Target, the bacterial protein YunG: MTTGCPSLTGLYHKLREAWSVETGGKWRPDNPAAGQCSVTALVVQAQLGGEILKTDVNGAWHFYNQVDGRRVDFTMSQFDSPIGYDDQPSNRQEALDDTSMKQYELLLGRIRSG

Starting nanobody binder, numbered sequentially along its chain: QVQLVESGGGLVQPGGSLRLSCAASGFTFENLAMNWVRQPPGKGLEWVSDILNFGGLATYVDSVEGRFTIIRDNDKKMVYLQMTSLKTEDTAVYYCAKDFPNRSDPDGAHEGQGTQVTVSS

Computed backbone of the complex, before any changes:
Amino acid sequence: MTTGCPSLTGLYHKLREAWSVETGGKWRPDNPAAGQCSVTALVVQAQLGGEILKTDVNGAWHFYNQVDGRRVDFTMSQFDSPIGYDDQPSNRQEALDDTSMKQYELLLGRIRSG
Amino acid sequence: QVQLVESGGGLVQPGGSLRLSCAASGFTFENLAMNWVRQPPGKGLEWVSDILNFGGLATYVDSVEGRFTIIRDNDKKMVYLQMTSLKTEDTAVYYCAKDFPNRSDPDGAHEGQGTQVTVSS
């Protein structure tokens, strides 16, 4: 919890640099947000607080955040078309079930050391 | 196919102003953060500014903060760079770019031909 991490834009830039195939297997240089939604939602909640939300995208859950009343979806760029936001409540356990503790700890560690 | 078309550059004296425009097509503009990068004469590309796809949140390289403003219009699929208090050091070809992984290495991020800004007395 450093003072340099709490801003939304600062965290977004750190996430873009920290995402890799090891934090989500669909990662590509031209789509670095691919496969990162659940692990990112966990890290955002750990860094900024707030809630984890979910919406259905083509039959699969997409995870994102609500921080200070604002929807925050740092991984929206993975999609090649607009998506709908149902803003359904979710939680850390549901997001963890969609990723792994190892991937979460890796991404969180990168955010804290950068 | 992805297209980014920059315009609005020109020759201006120090202290002057210009507004650059970027028209985007061939991708879902509203899903991406958008960027301006520039290439000064004889140098590599450098990142100038970005704007997130939500909240209108923008950041700037230190040398332009307070002088440049990035603006996006998702309905028109446009990005703008309003430049004021221009300095000779701002002379460059300016490109808009889709989001890319690393702001310190913007090579290959741009798609268009850019627009020349020349600041000279």

All structures here are predicted, and the binding outcomes are computed from them rather than measured.

## Round 1: CDR2

Does Leu52Ile give the binder better affinity for YunG than the starting design has?

Prediction: No, far poorer affinity. Binder Leu52 rests against Thr9 and Tyr12 on a target helix, whereas the isoleucine variant cannot be placed reliably. Branching closer to the backbone may spoil the fit in this setting. The starting design remains the current lead.

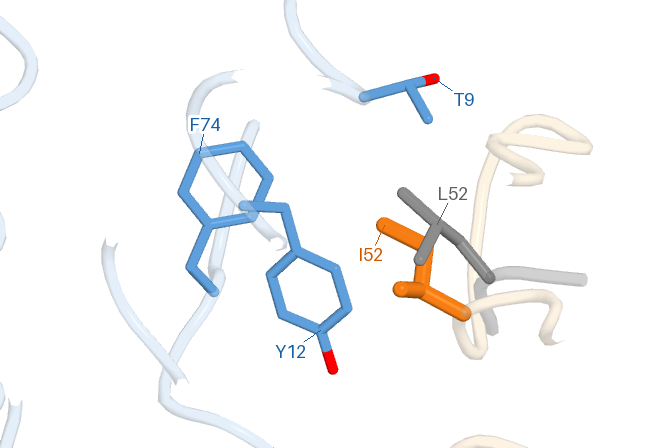
Leu52Ile, with the old side chain gray, the new one orange, and target Thr9, Tyr12 and Phe74 blue. Throughout, dashed lines are the polar contacts of just the one model drawn; some don't hold up in repeat predictions, and the text doesn't count them.

## Round 2: CDR3

If the current lead acquires Pro101Tyr, which way does binding move?

Prediction: Downward, most likely. Binder Pro101 only grazes target Arg16, Glu17, Pro29 and Pro32, and with tyrosine the binding mode becomes uncertain. Proline's rigidity may help shape the loop, or the larger ring may lack room.

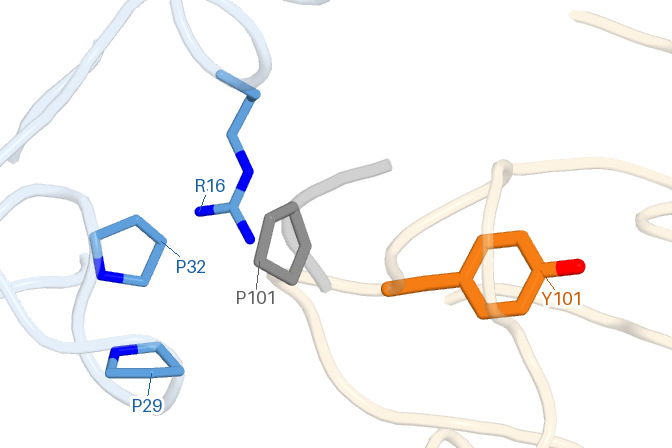
Pro101Tyr, overlaid on the earlier design's pose, with target Arg16, Pro29 and Pro32.

## Round 3: CDR2

Are Asn53Glu and Gly55Phe together harmful or helpful to the complex?

Prediction: Helpful, and both enter the current lead. Binder Asn53 hardly reaches target Met76, while Glu53 lies against Met76 and Tyr12 and hydrogen-bonds to the latter. Binder Gly55 has no lasting partner, but Phe55 meets target Leu8, Arg70 and Val72, whose hydrocarbon portions suit an aromatic ring.

Elsewhere, binder Phe54 and Phe100 gain contact with the target helix, while binder Asn31 loses target Met76 and Ser77 and binder Ala33 loses target Tyr12. Either mutation, or both, could supply the gain.

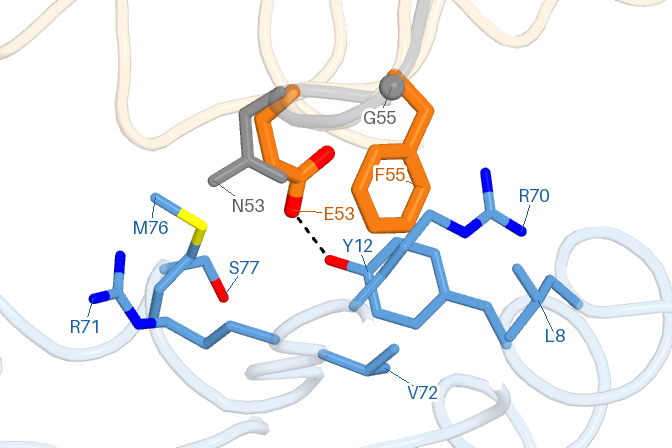
Asn53Glu and Gly55Phe with target Leu8, Tyr12, Arg70, Val72 and Met76.

## Round 4: CDR2

Does Phe54Met leave binding unchanged?

Prediction: Yes, about unchanged. Binder Phe54 touches target Tyr12 and Phe74; methionine keeps Phe74 and exchanges Tyr12 for Val72 and Asp73. A flexible hydrophobic chain seems able to stand in for the ring. The current lead keeps Phe54.

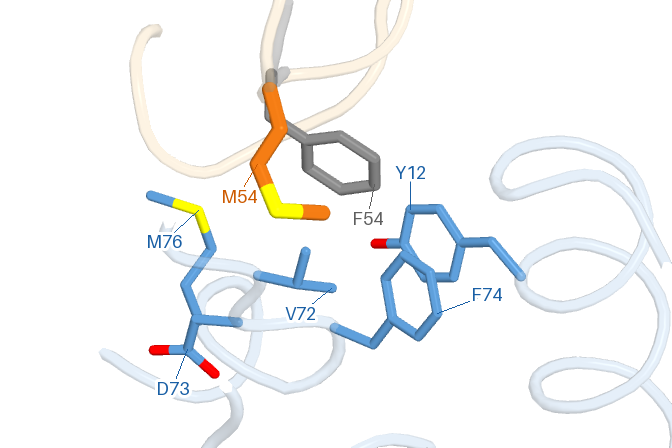
Phe54Met among target Tyr12, Val72, Asp73, Phe74 and Met76.

## Round 5: CDR1 and CDR3

Suppose Ala33Asp and Gly108Leu are introduced. What happens to binding?

Prediction: It probably weakens sharply. Neither binder Ala33 nor Gly108 touches the target consistently, and the variant has no dependable placement, so contacts do not explain the drop. An added charge near the interface or the loss of glycine's flexibility might be responsible.

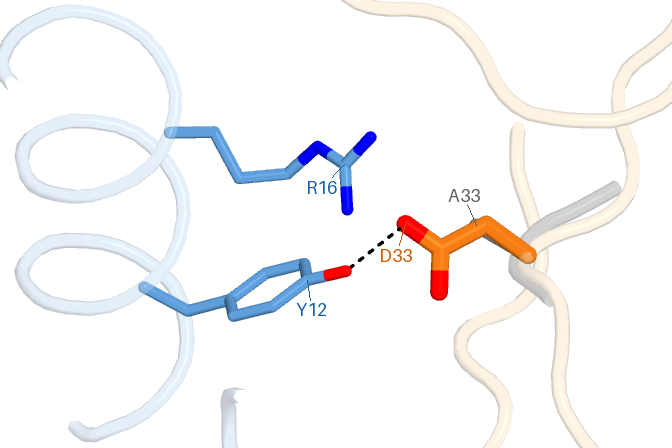
Ala33Asp near target Tyr12 and Arg16.

## Round 6: CDR2 and CDR3

Is Glu53Ser with Phe100Leu expected to enhance or reduce affinity?

Prediction: To reduce it greatly. In the current lead, Glu53 engages target Tyr12 and Met76, and binder Phe100 covers target Tyr12, His13 and Arg16. With both side chains smaller, no convincing complex emerges. This round cannot separate their effects.

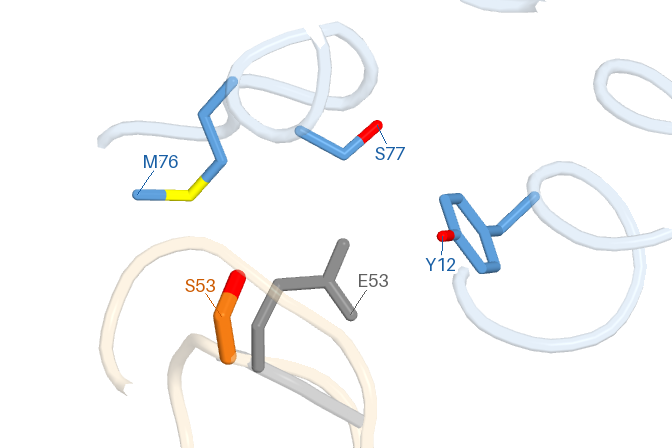
Glu53Ser beside target Tyr12, Met76 and Ser77.

## Round 7: CDR1 and CDR3

Do Thr28Met and Phe100Leu give better affinity than the current lead has?

Prediction: Yes, far better, and both are carried forward. Binder Thr28 hydrogen-bonds to the backbone of target Asp80 and touches Ser81 and Pro82. Methionine gives up that bond but lies along all three loop residues. Binder Asn31 regains target Met76 but loses its bond to Ser81, and binder Thr59 reaches target His13.

Binder Leu100 keeps none of phenylalanine's steady contacts, so these appear dispensable. Methionine's longer chain plausibly explains the gain, although neither mutation is tested alone.

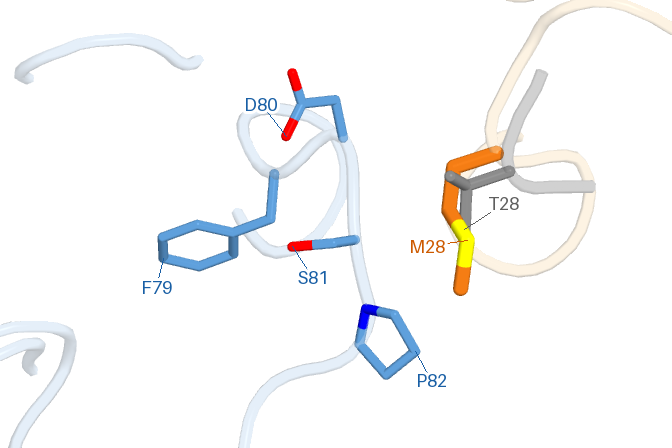
Thr28Met alongside target Phe79, Asp80, Ser81 and Pro82.

## Round 8: CDR2 and CDR3

If the current lead takes on Leu52His and Pro101Ser, where does binding go?

Prediction: Steeply downward, most likely. Binder Leu52 sits on target Thr9 and Tyr12, and binder Pro101 on target Pro32; the variant's position is unresolved. A polar ring in place of leucine, a looser CDR3, or both could be the cause.

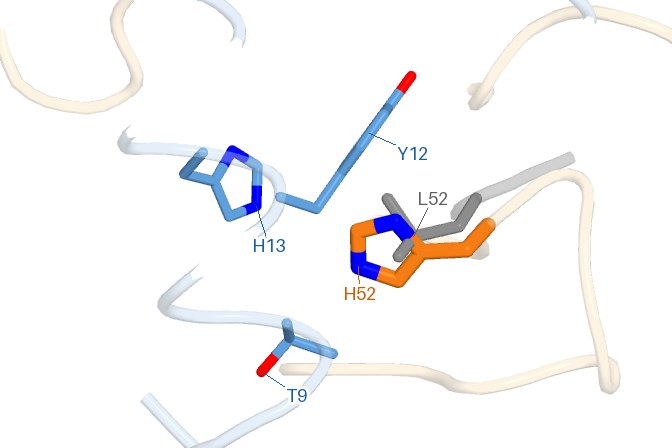
Leu52His with target Thr9, Tyr12 and His13.

## Round 9: CDR1 and CDR2

Do Met28Thr and Glu53Pro harm or help the complex?

Prediction: They harm it. Binder Thr28 recovers its hydrogen bond to the backbone of target Asp80 but lacks methionine's contact with Pro82. Binder Pro53 still touches target Tyr12 and Met76, yet its side chain cannot hydrogen-bond to the tyrosine. Either loss may matter, and added contacts from binder Asn31 and Phe54 do not compensate.

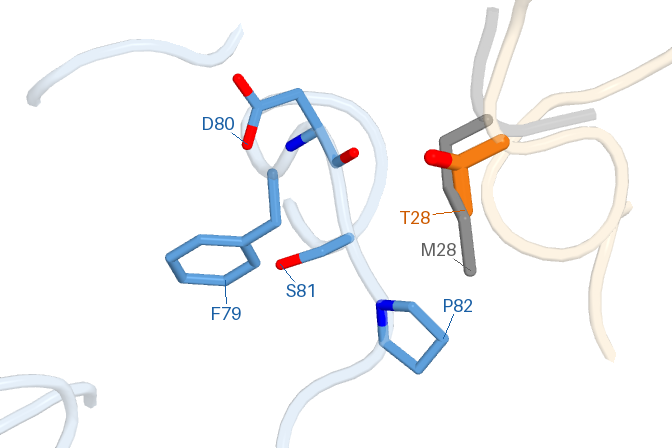
Met28Thr beside target Phe79, Asp80, Ser81 and Pro82.

## Round 10: The base of CDR2

Does Asp50Glu leave binding as it is?

Prediction: No, binding falls a long way. Both acids hydrogen-bond to target His13, and binder Arg103 now does too. However, binder Leu57 loses target Thr9, and binder Thr59 loses both Thr9 and His13. The extra methylene may push this part of the binder off the helix.

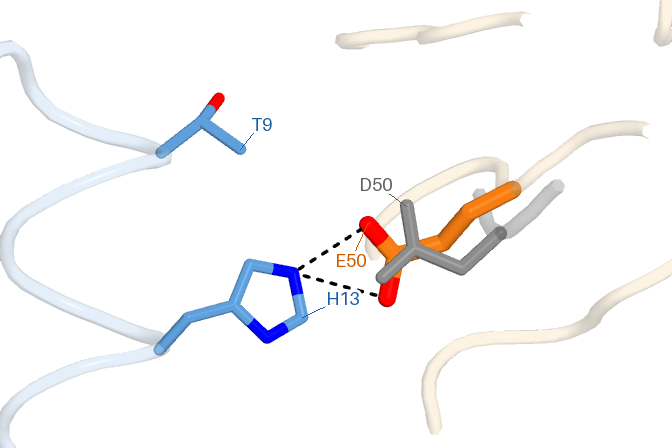
Asp50Glu with target Thr9 and His13.

## Round 11: CDR1 and CDR3

Suppose the binder receives Met28Lys and Arg103Tyr. How does binding respond?

Prediction: It probably becomes much weaker. Binder Met28 lines the target loop from Asp80 to Pro82, and binder Arg103 leans on target His13. The variant finds no trustworthy arrangement on YunG. Both mutations alter charge at a packing contact, and either might be responsible.

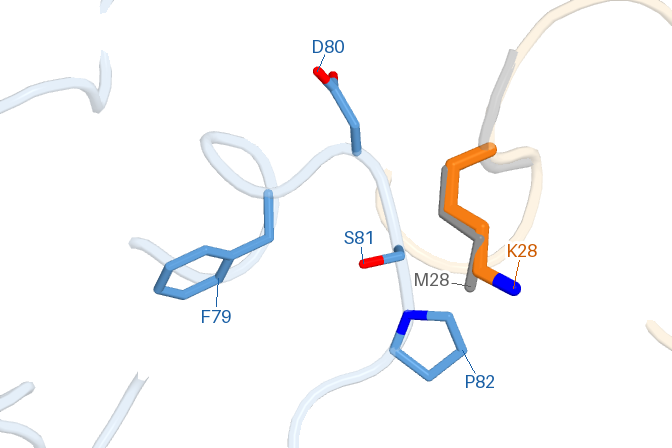
Met28Lys near target Phe79, Asp80, Ser81 and Pro82.

## Round 12: CDR1 and CDR2

Are Leu32Tyr and Leu52Ile expected to raise or lower affinity?

Prediction: Neither, so the current lead stands. Binder Tyr32 keeps leucine's contact with target Ser77 and adds a hydrogen bond to the Phe79 backbone. Binder Ile52 holds target Tyr12 but releases Thr9. Binder Asn31 trades target Met76 for a bond to Ser81, and binder Phe54 gains target Val72. These shifts may cancel out.

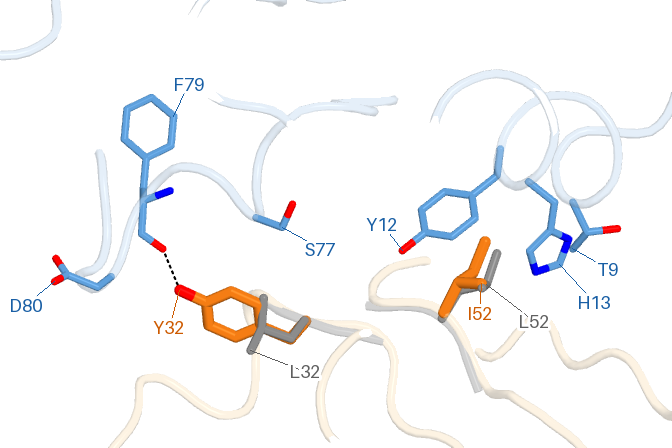
Leu32Tyr and Leu52Ile with target Thr9, Tyr12, Ser77 and Phe79.

## Round 13: CDR1

Does Asn31Phe improve on the current lead's affinity?

Prediction: No, affinity is far poorer. Binder Asn31 touches target Met76 and hydrogen-bonds to the backbone of Phe79, while the variant cannot be positioned with confidence. Phenylalanine is bulkier and has no side-chain amide, suggesting that this site suits a compact polar residue.

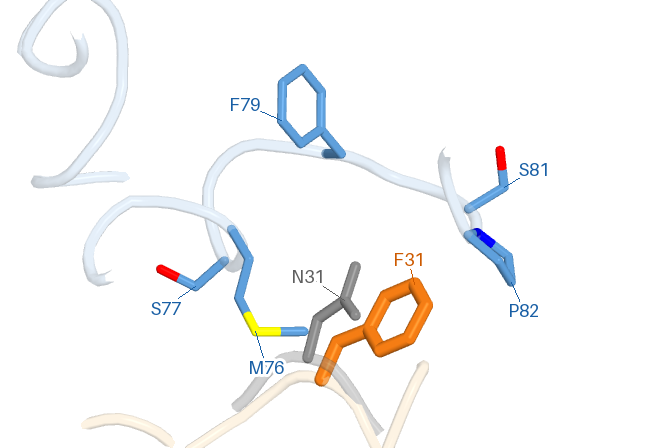
Asn31Phe among target Met76, Ser77, Phe79, Ser81 and Pro82.

## Round 14: CDR2

If Glu53Gly and Phe55Gly enter the current lead, which direction does binding take?

Prediction: Far downward, most likely. Glycine removes the side chain that meets target Tyr12 and Met76, and the one covering target Leu8, Arg70 and Val72. No reliable binding mode remains. Lost packing and a more flexible loop probably both contribute.

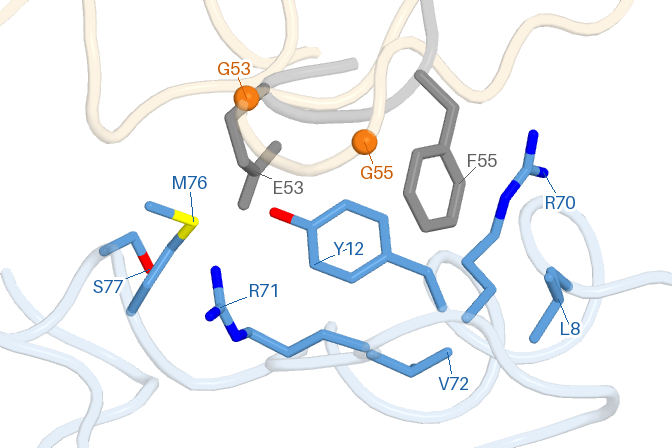
Glu53Gly and Phe55Gly with target Leu8, Tyr12, Arg70, Val72 and Met76.

## Round 15: CDR2

Is Phe55Asp harmful or helpful to the complex?

Prediction: Very harmful. Binder Asp55 forms a salt bridge with target Arg70 but forfeits the ring's packing against Leu8, Arg70 and Val72. Binder Asn31 also gains a bond to the backbone of target Ser81. Covering the nonpolar patch appears to be worth much more than these polar additions.

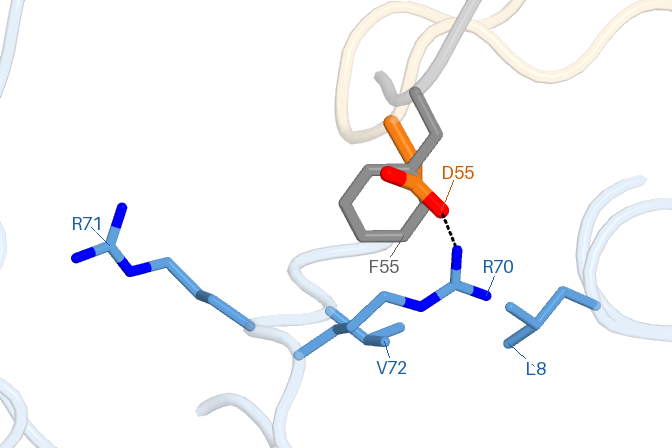
Phe55Asp facing target Leu8, Arg70, Arg71 and Val72.

## Round 16: CDR2

Does Glu53Ser alone leave binding unchanged?

Prediction: No, binding drops steeply. The modelled complex becomes uncertain, probably because serine is too short to reproduce glutamate's hydrogen bond to target Tyr12 and its packing against Tyr12 and Met76. This mutation could therefore account for the loss in round 6.

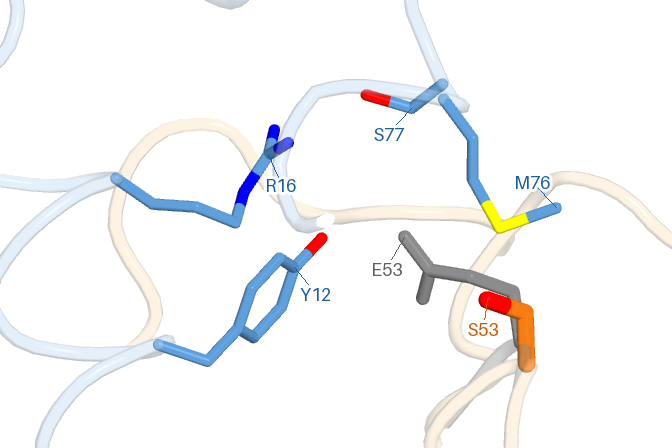
Glu53Ser with target Tyr12, Arg16, Met76 and Ser77.

## Round 17: CDR1 and CDR2

Suppose Ala33Asp arrives with Glu53Gly. What becomes of binding?

Prediction: It probably weakens greatly. Binder Ala33 only brushes target Tyr12, whereas aspartate presses against it, hydrogen-bonds to it and forms a salt bridge with Arg16. Binder Gly53, however, loses target Tyr12 and scarcely reaches Met76. Binder Asn31, Leu52 and Leu57 also shed packing. The new polar contacts may be too little to replace glutamate, or may carry a cost of their own.

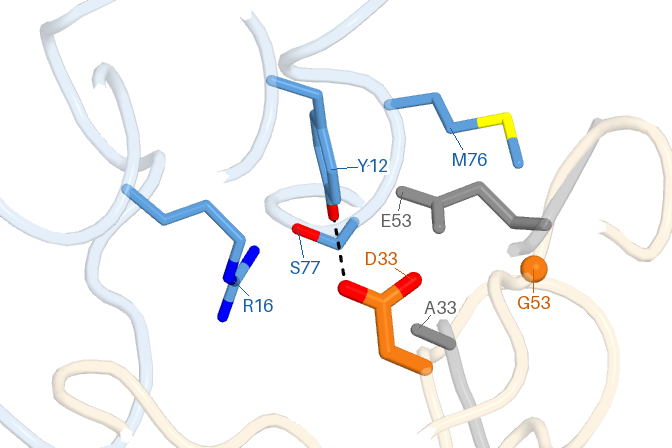
Ala33Asp and Glu53Gly near target Tyr12, Arg16, Met76 and Ser77.

## Round 18: CDR1 and CDR3

Is Leu32Ile with Arg103Tyr expected to enhance or reduce affinity?

Prediction: To reduce it severely. Binder Ile32 retains little of leucine's contact with target Ser77. Binder Tyr103 rests on target His13 as arginine does, while binder Leu57 loses target Thr9. These modest changes do not fully explain the drop. Arg103Tyr also features in round 11, but again with a second mutation.

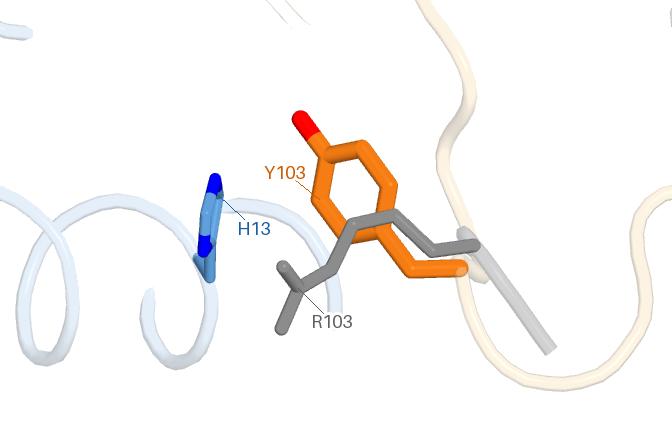
Arg103Tyr beside target His13.

## Round 19: CDR2

Does Leu52Ile alone give better affinity than the current lead has?

Prediction: Yes, better affinity, and the mutation is kept. Binder Ile52 stays on target Tyr12 and leaves Thr9, while binder Phe54 gains target Val72, perhaps because the loop settles differently.

The same mutation fares far worse in round 1, so its effect appears to depend on those adopted since, possibly neighbouring Glu53 and Phe55. The comparison with round 12 suggests that Leu32Tyr offsets its benefit.

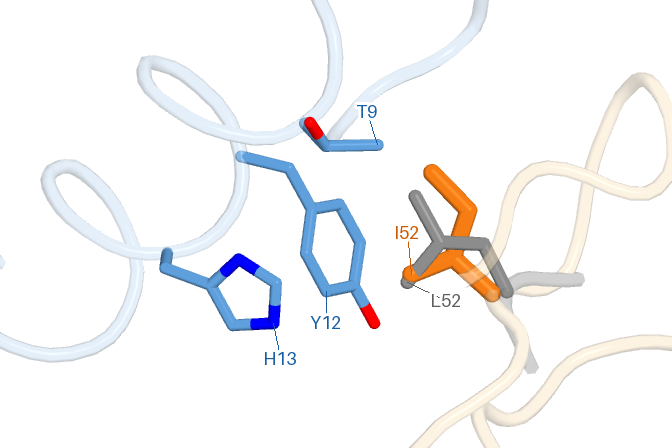
Leu52Ile with target Thr9, Tyr12 and His13.

## Which design ranks highest?

The best design carries Thr28Met, Leu52Ile, Asn53Glu, Gly55Phe and Phe100Leu. It has a confidently modelled interface and is predicted to bind far better than the start.

Its sequence: QVQLVESGGGLVQPGGSLRLSCAASGFMFENLAMNWVRQPPGKGLEWVSDIIEFFGLATYVDSVEGRFTIIRDNDKKMVYLQMTSLKTEDTAVYYCAKDLPNRSDPDGAHEGQGTQVTVSS

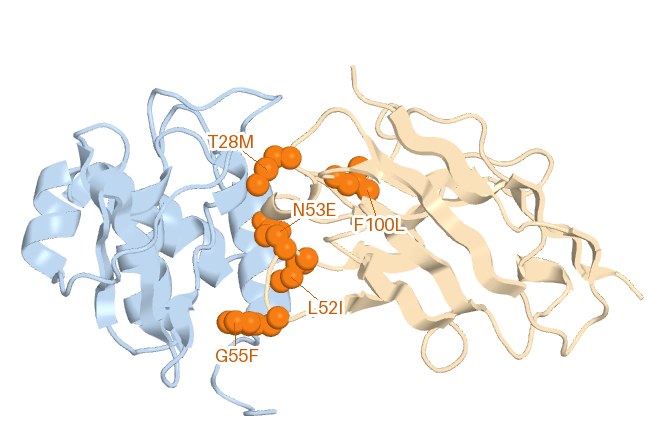
The whole final complex, with the target pale blue, the binder pale orange and side chains that differ from the start as orange spheres.

## What does YunG want from a binder?

The predictions favor a well-packed CDR2 around target Tyr12. At binder position 53 they favor glutamate, which both hydrogen-bonds to that tyrosine and reaches target Met76. At 55 they favor a large hydrophobic ring over target Leu8, Arg70 and Val72. Binder position 54 accepts phenylalanine or methionine, and 52 suits a branched aliphatic residue, with the choice depending on the surrounding sequence.

Along the target helix, the favored binder keeps a short acid, Asp50, on target His13, with binder Leu57 and Thr59 against target Thr9. Binder Arg103 also meets His13, and binder Asp99 pairs with target Arg16, though that salt bridge is never tested. Along target Met76 to Pro82, the predictions favor a compact polar Asn31 and Leu32 on the binder, and probably a long, uncharged Met28. Position 100 needs no aromatic ring.

The predictions argue against shrinking binder Glu53, lengthening Asp50, putting a bulky ring at 31 or exchanging Phe55 for an acid. On this surface, an extra hydrogen bond or salt bridge is not expected to make up for substantial lost packing.